The target was the YcgL domain-containing protein OPDIPICF_02519, from a BD1-7 clade bacterium.

Target sequence: MKKDMNSKLLCSVYRSASREGMYLYVKTSDELSKVPDALISLLGQPELVMKFLVVPEKSVARVTGQAVMDAIEEKGFYLQMPLVEDDDMADIAQKNSKLNKLA

Starting minibinder: SEFRELFERAYAEDPEESYYGGMGPVYAHDLSKKDAEELKREFEKAGAKVEVEKEKSGKYAIAAYPKKNVNEKAYYRAFLRLMRRALRLPQ

All structures and binding effects described here were computed, not measured.

## Mutant 1: Phe79Leu/Leu87Phe

The Phe79Leu/Leu87Phe form of the binder was predicted to grip the target less tightly than the starting sequence, which remained the working design. In the binder's third helix, Phe79 had rested against target Met50 and Phe52, whereas leucine only grazed Met50. Phe87 added contacts with target Val49 and Met50. The loss at 79 may have outweighed that gain.

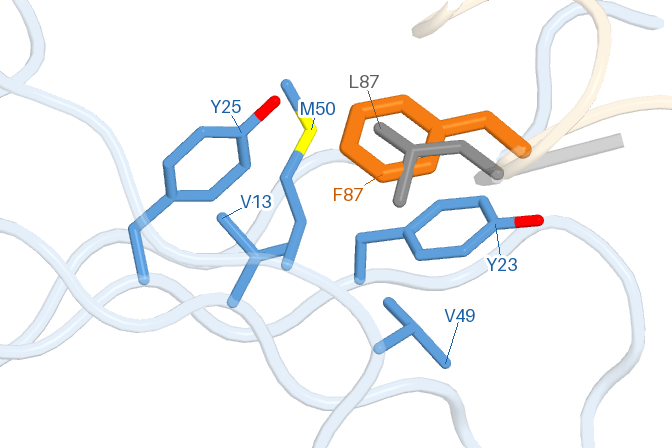
Leu87Phe, with the old side chain gray, the new one orange, and target Val13, Tyr23, Tyr25, Val49 and Met50 blue. Throughout, dashed lines are the polar contacts of just the one model drawn; the text counts only contacts that most of the models share.

## Mutant 2: His29Asn

For the His29Asn variant, predicted affinity rose, and it became the working design. Both residues at this loop position hydrogen-bonded to the backbone of target Leu48 and Val49. Elsewhere, binder Leu87 replaced Ala28 against target Met50, and binder Leu89 reached target Leu83. The smaller amide may have let the interface settle differently, though its own contacts did not explain the gain.

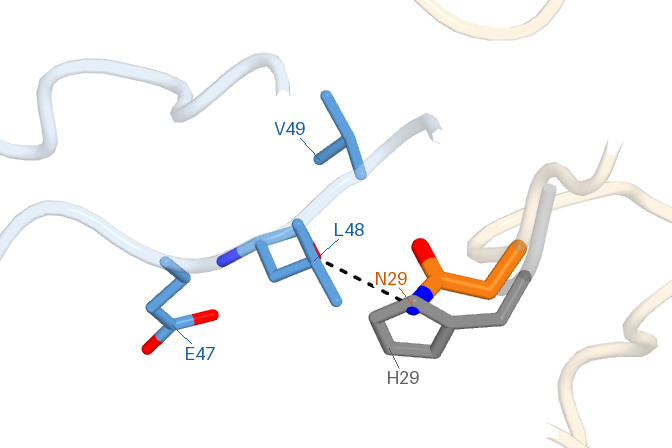
His29Asn beside target Glu47, Leu48 and Val49.

## Mutant 3: Phe79Asn

With Phe79Asn, the binder was expected to bind less avidly than the working design. The small, polar asparagine lost the ring's contact with target Phe52, and binder Ala86 and Leu87 came away from target Met50. Together with the leucine mutant, this suggested that position 79 needed a large hydrophobic group.

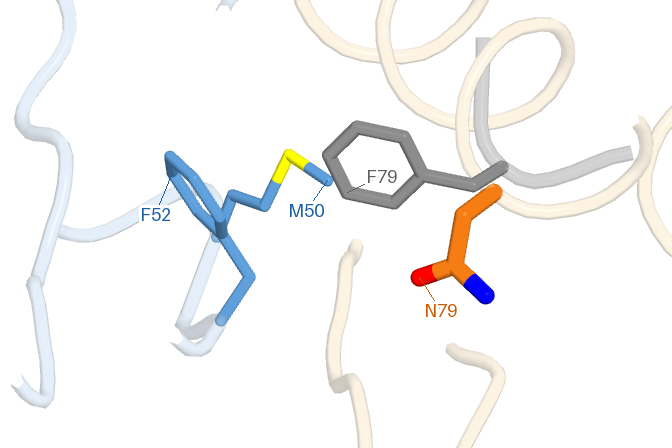
Phe79Asn with target Met50 and Phe52.

## Mutant 4: Glu72Asp

With Glu72Asp, computed binding stayed put, and the mutation was not kept. Neither acid at this third-helix position made lasting contact with the target, so shortening the side chain apparently mattered little.

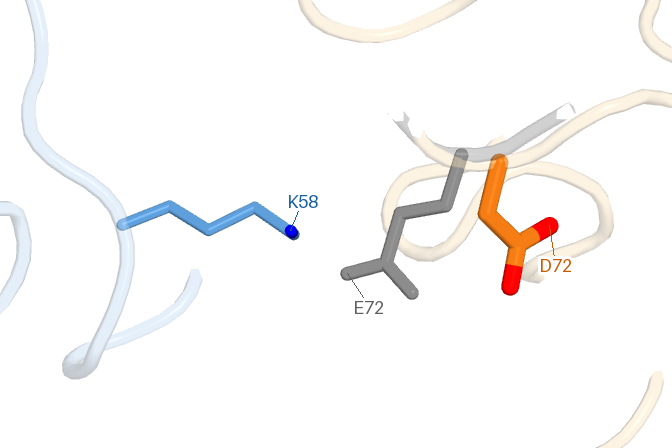
Glu72Asp with target Lys58.

## Mutant 5: Gly22Ile/Leu87Asp

Gly22Ile/Leu87Asp probably left the binder holding far less tightly, according to the prediction. Loop residue Gly22 had only brushed target Val55 and Lys58, while Leu87 had nestled against target Tyr23, Val49 and Met50. The mutant could not be placed reliably on the target, so its contacts were unknown. A charge in that hydrophobic patch could have been costly, as could replacing a flexible glycine.

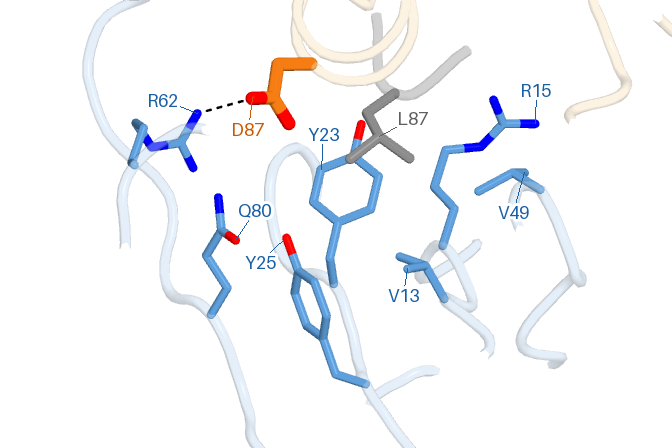
Leu87Asp amid target residues including Val13, Tyr23 and Val49.

## Mutant 6: Phe3Leu/Arg4Glu

The Phe3Leu/Arg4Glu form gripped more tightly in the model, and both mutations joined the working design. In the first helix, Arg4 had held a positive charge near target Lys51. Glutamate formed a salt bridge with that lysine and still touched target Leu48. Position 3 made no stable target contact either way, so turning repulsion into attraction was a plausible explanation, although Arg4Glu was never tested alone.

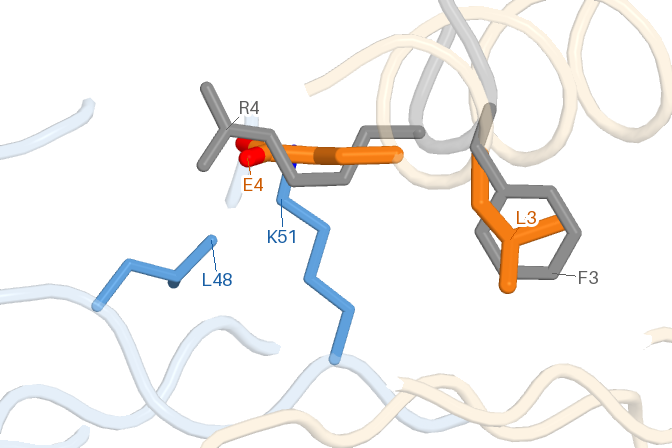
Phe3Leu/Arg4Glu with target Leu48 and Lys51.

## Mutant 7: Ala12Glu/Val70Ala

For the Ala12Glu/Val70Ala variant, predicted affinity stayed level, and the working design stood. Neither position 12 in the first helix nor position 70 in a loop engaged the target, before or after.

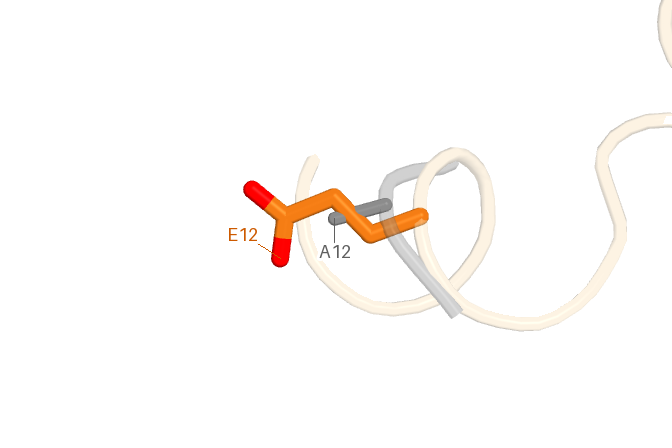
Ala12Glu, with no target residue near enough to show.

## Mutant 8: Tyr11Gln/Leu89Phe

With Tyr11Gln/Leu89Phe, modelling suggested that the binder might well bind less avidly. Tyr11, in the first helix, had covered target Leu10 and Leu53, but glutamine scarcely reached Leu53. In the binder's tail, Phe89 kept target Ala61 and added Leu83. Taking an aromatic ring off two leucines was a reasonable suspect, but the mutations were not separated.

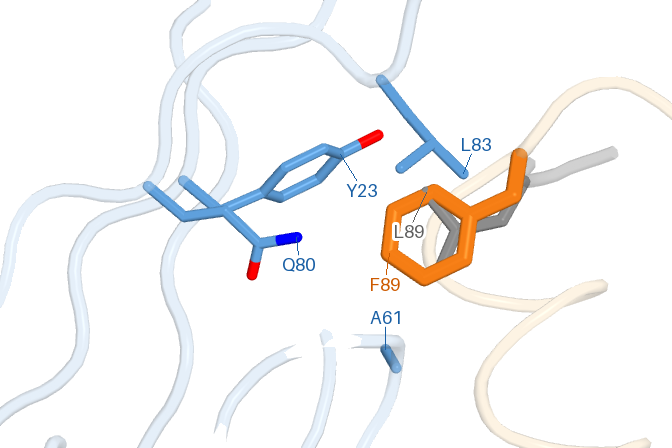
Leu89Phe with target Tyr23, Ala61, Gln80 and Leu83.

## Mutant 9: Glu42Leu

Under Glu42Leu, predicted binding did not move, and the mutation was dropped. This second-helix position lay off the interface whether charged or hydrophobic.

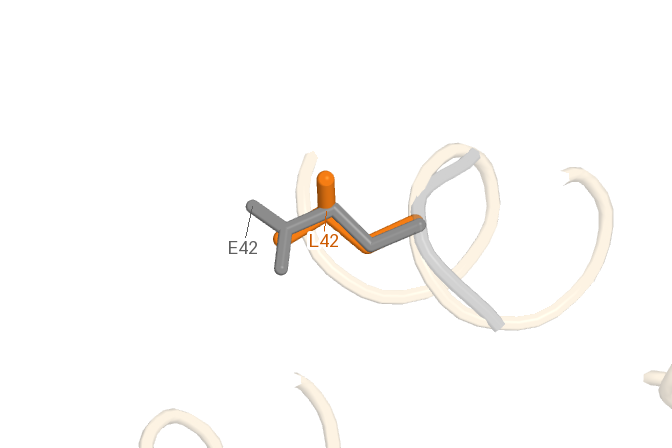
Glu42Leu, with no target residue within drawing range.

## Mutant 10: Glu72Gln

Glu72Gln was predicted to leave the binder holding just as tightly, and was not adopted. Glutamine, like both acids, found no steady partner on the target, so charge at 72 seemed as unimportant as length.

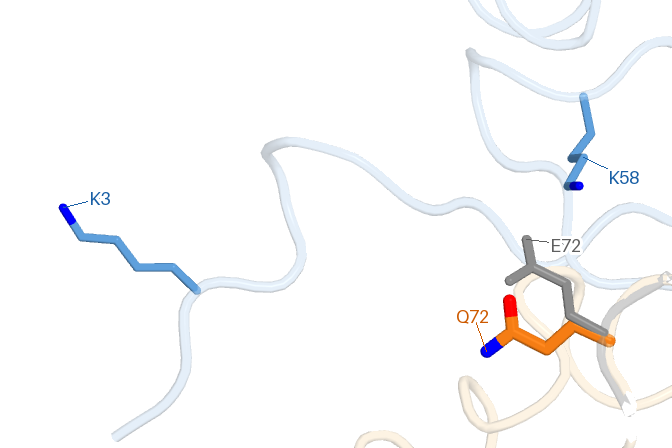
Glu72Gln with target Lys3 and Lys58.

## Mutant 11: Tyr76Val

The Tyr76Val form had a far weaker predicted grip. From the third helix, Tyr76 had lain against target Lys58 and hydrogen-bonded to the backbone of target Ser59. Valine did neither, and binder Phe79 also lost target Val60. The site appeared to need tyrosine's reach, ring and hydroxyl in some combination.

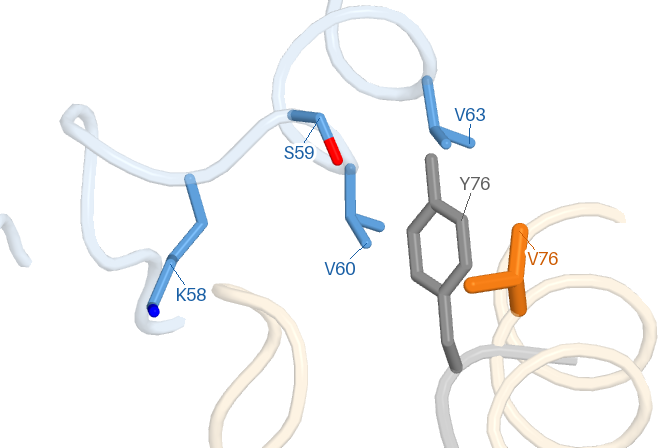
Tyr76Val with target Lys58, Ser59, Val60 and Val63.

## Mutant 12: Gly24Leu

For the Gly24Leu variant, computed affinity fell. Glycine had made only glancing contact with target Leu53, while leucine settled against target Val55, so the contacts did not explain the decline. Perhaps this binder loop relied on a backbone shape that glycine adopts more easily.

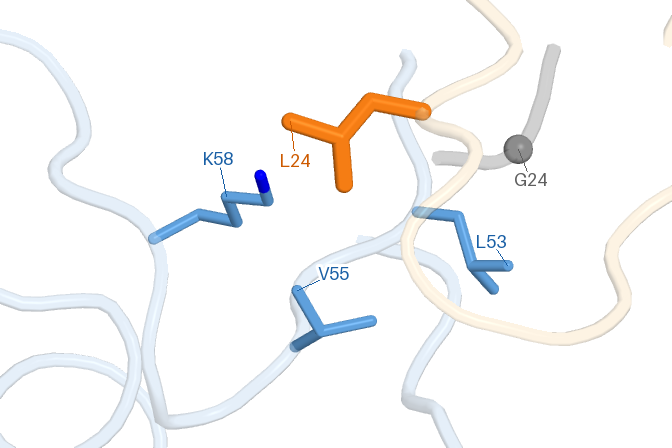
Gly24Leu with target Leu53, Val55 and Lys58.

## Mutant 13: Asp30Glu/Tyr76Lys

With Asp30Glu/Tyr76Lys, the binder was expected to bind far less avidly. Loop residue Asp30 had formed a salt bridge with target Arg15, which the longer glutamate hardly touched. Lys76 lost the tyrosine's hold on target Lys58 and Ser59. Given the valine result, losing Tyr76 might have sufficed, leaving the cost of Asp30Glu uncertain.

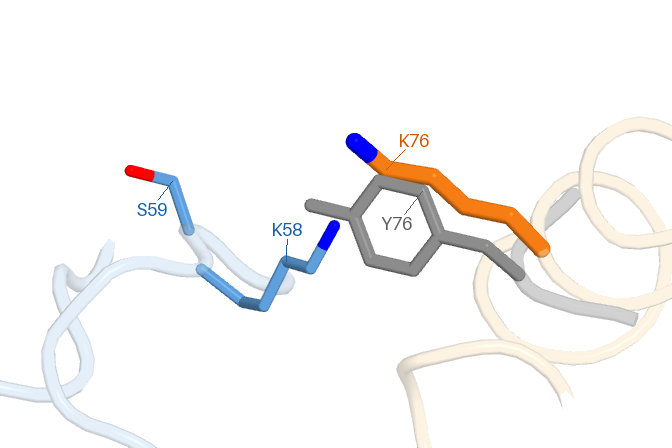
Tyr76Lys with target Lys58 and Ser59.

## Mutant 14: Asn29Glu

With Asn29Glu, modelled binding went down. Glutamate retained the main-chain hydrogen bond to target Val49, but lost the packing there and the bond to the backbone of target Leu48. Asparagine and histidine side chains can donate a hydrogen bond and a carboxylate cannot, which may have been the difference.

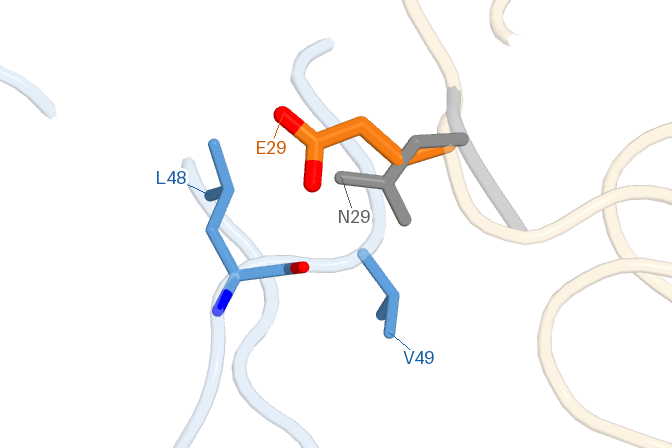
Asn29Glu beside target Leu48 and Val49.

## Mutant 15: Tyr27Gln/Asn29Phe

Tyr27Gln/Asn29Phe probably loosened the binder's hold, as computed. In the first strand, Gln27 preserved the backbone pairing with target Lys51 but not tyrosine's packing against it. Phe29 touched target Leu48 and Val49 yet, like glutamate, gave up the hydrogen bond to Leu48. Either loss could have contributed.

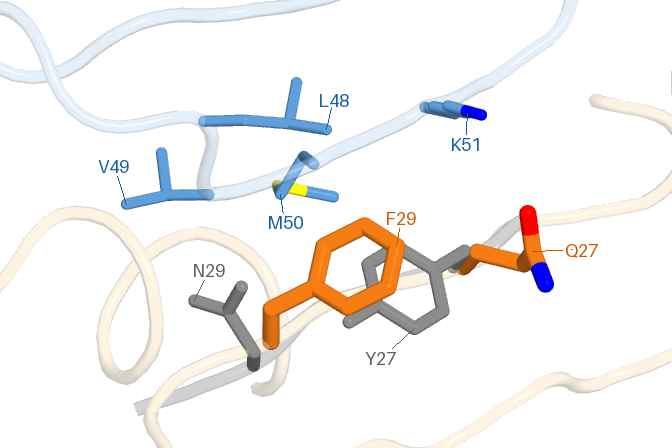
Tyr27Gln/Asn29Phe along target Leu48, Val49, Met50 and Lys51.

## Mutant 16: Glu16Asp/Tyr27Asn

The Glu16Asp/Tyr27Asn form was predicted to grip far less tightly. Shortening loop residue Glu16 removed its contact with target Met5. Asn27 traded packing against target Lys51 for an extra hydrogen bond to its backbone. As in the previous mutant, binder Glu4 and Glu8 stopped packing against target Leu48 and Lys51, respectively. Tyr27 may therefore have helped organize this cluster, though it was never changed alone.

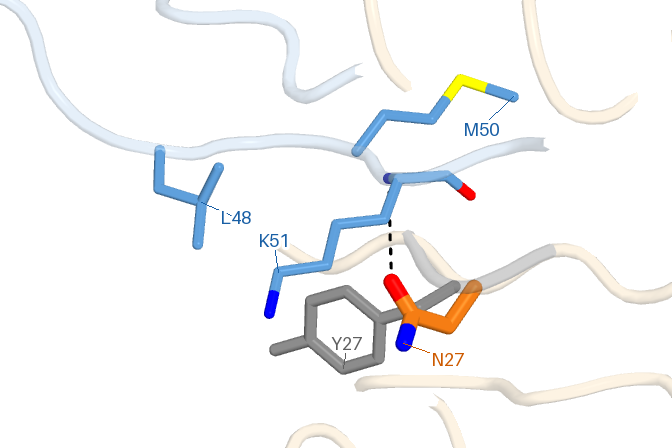
Tyr27Asn with target Leu48, Met50 and Lys51.

## Mutant 17: Phe7Trp/Leu89Phe

For the Phe7Trp/Leu89Phe variant, predicted affinity dropped below that of the working design. Trp7, in the first helix, kept target Lys51 and added Leu10, while Phe89 kept target Ala61 and added Gln80. Meanwhile, target Met50 exchanged binder Ala86 and Leu87 for Ala28 and Phe79. The larger rings may have shifted the fit, but the contacts gave no clear cause.

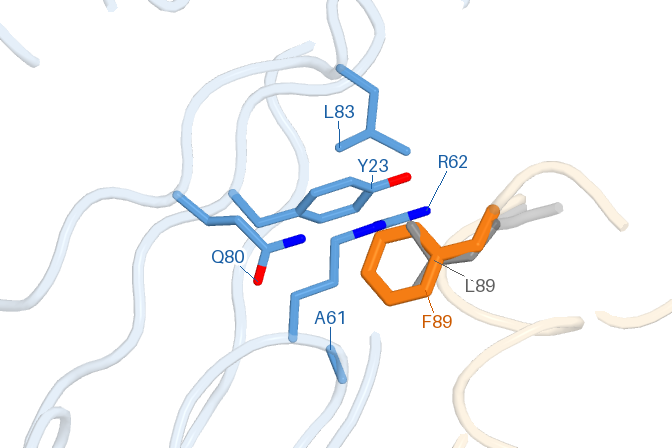
Leu89Phe with target Tyr23, Ala61, Arg62, Gln80 and Leu83.

## What the predictions favored

The best design carried Phe3Leu/Arg4Glu/His29Asn and was predicted to bind far better than the start, with a confidently modelled interface.

Final sequence: SELEELFERAYAEDPEESYYGGMGPVYANDLSKKDAEELKREFEKAGAKVEVEKEKSGKYAIAAYPKKNVNEKAYYRAFLRLMRRALRLPQ

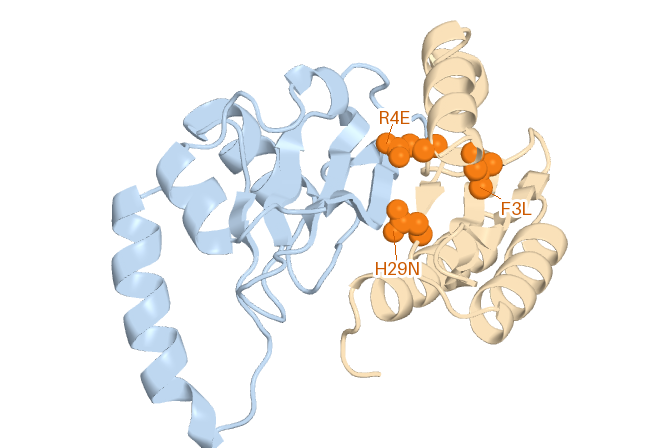
The final complex, with the target pale blue, the binder pale orange, and the side chains of Phe3Leu/Arg4Glu/His29Asn as orange spheres.

The predictions favored a binder that paired its backbone with target Val49 and Lys51 through positions 29 and 27. Asparagine, a compact hydrogen-bond donor, did best at 29, and tyrosine at 27 supplied packing. Acidic side chains faced the target's positive charges: binder Glu4 and Glu8 at target Lys51, and binder Asp30 at target Arg15.

In the binder's third helix, single mutations supported tyrosine at 76, against target Lys58 and Ser59, and phenylalanine at 79, against target Phe52 and Val60. Binder Met83 and Leu87 extended the hydrophobic surface over target Met50, and binder Tyr11 covered target Leu10 and Leu53, although none of these three was tested alone.

The predictions disfavored removing interface aromatics, putting leucine in place of Gly24, and losing the donor at 29. Less directly, they argued against a positive charge at 4, a negative one at 87, and phenylalanine at 89. Extra contacts from bulkier side chains did not ensure better predicted binding, and mutants changed only at positions off the interface left it about the same.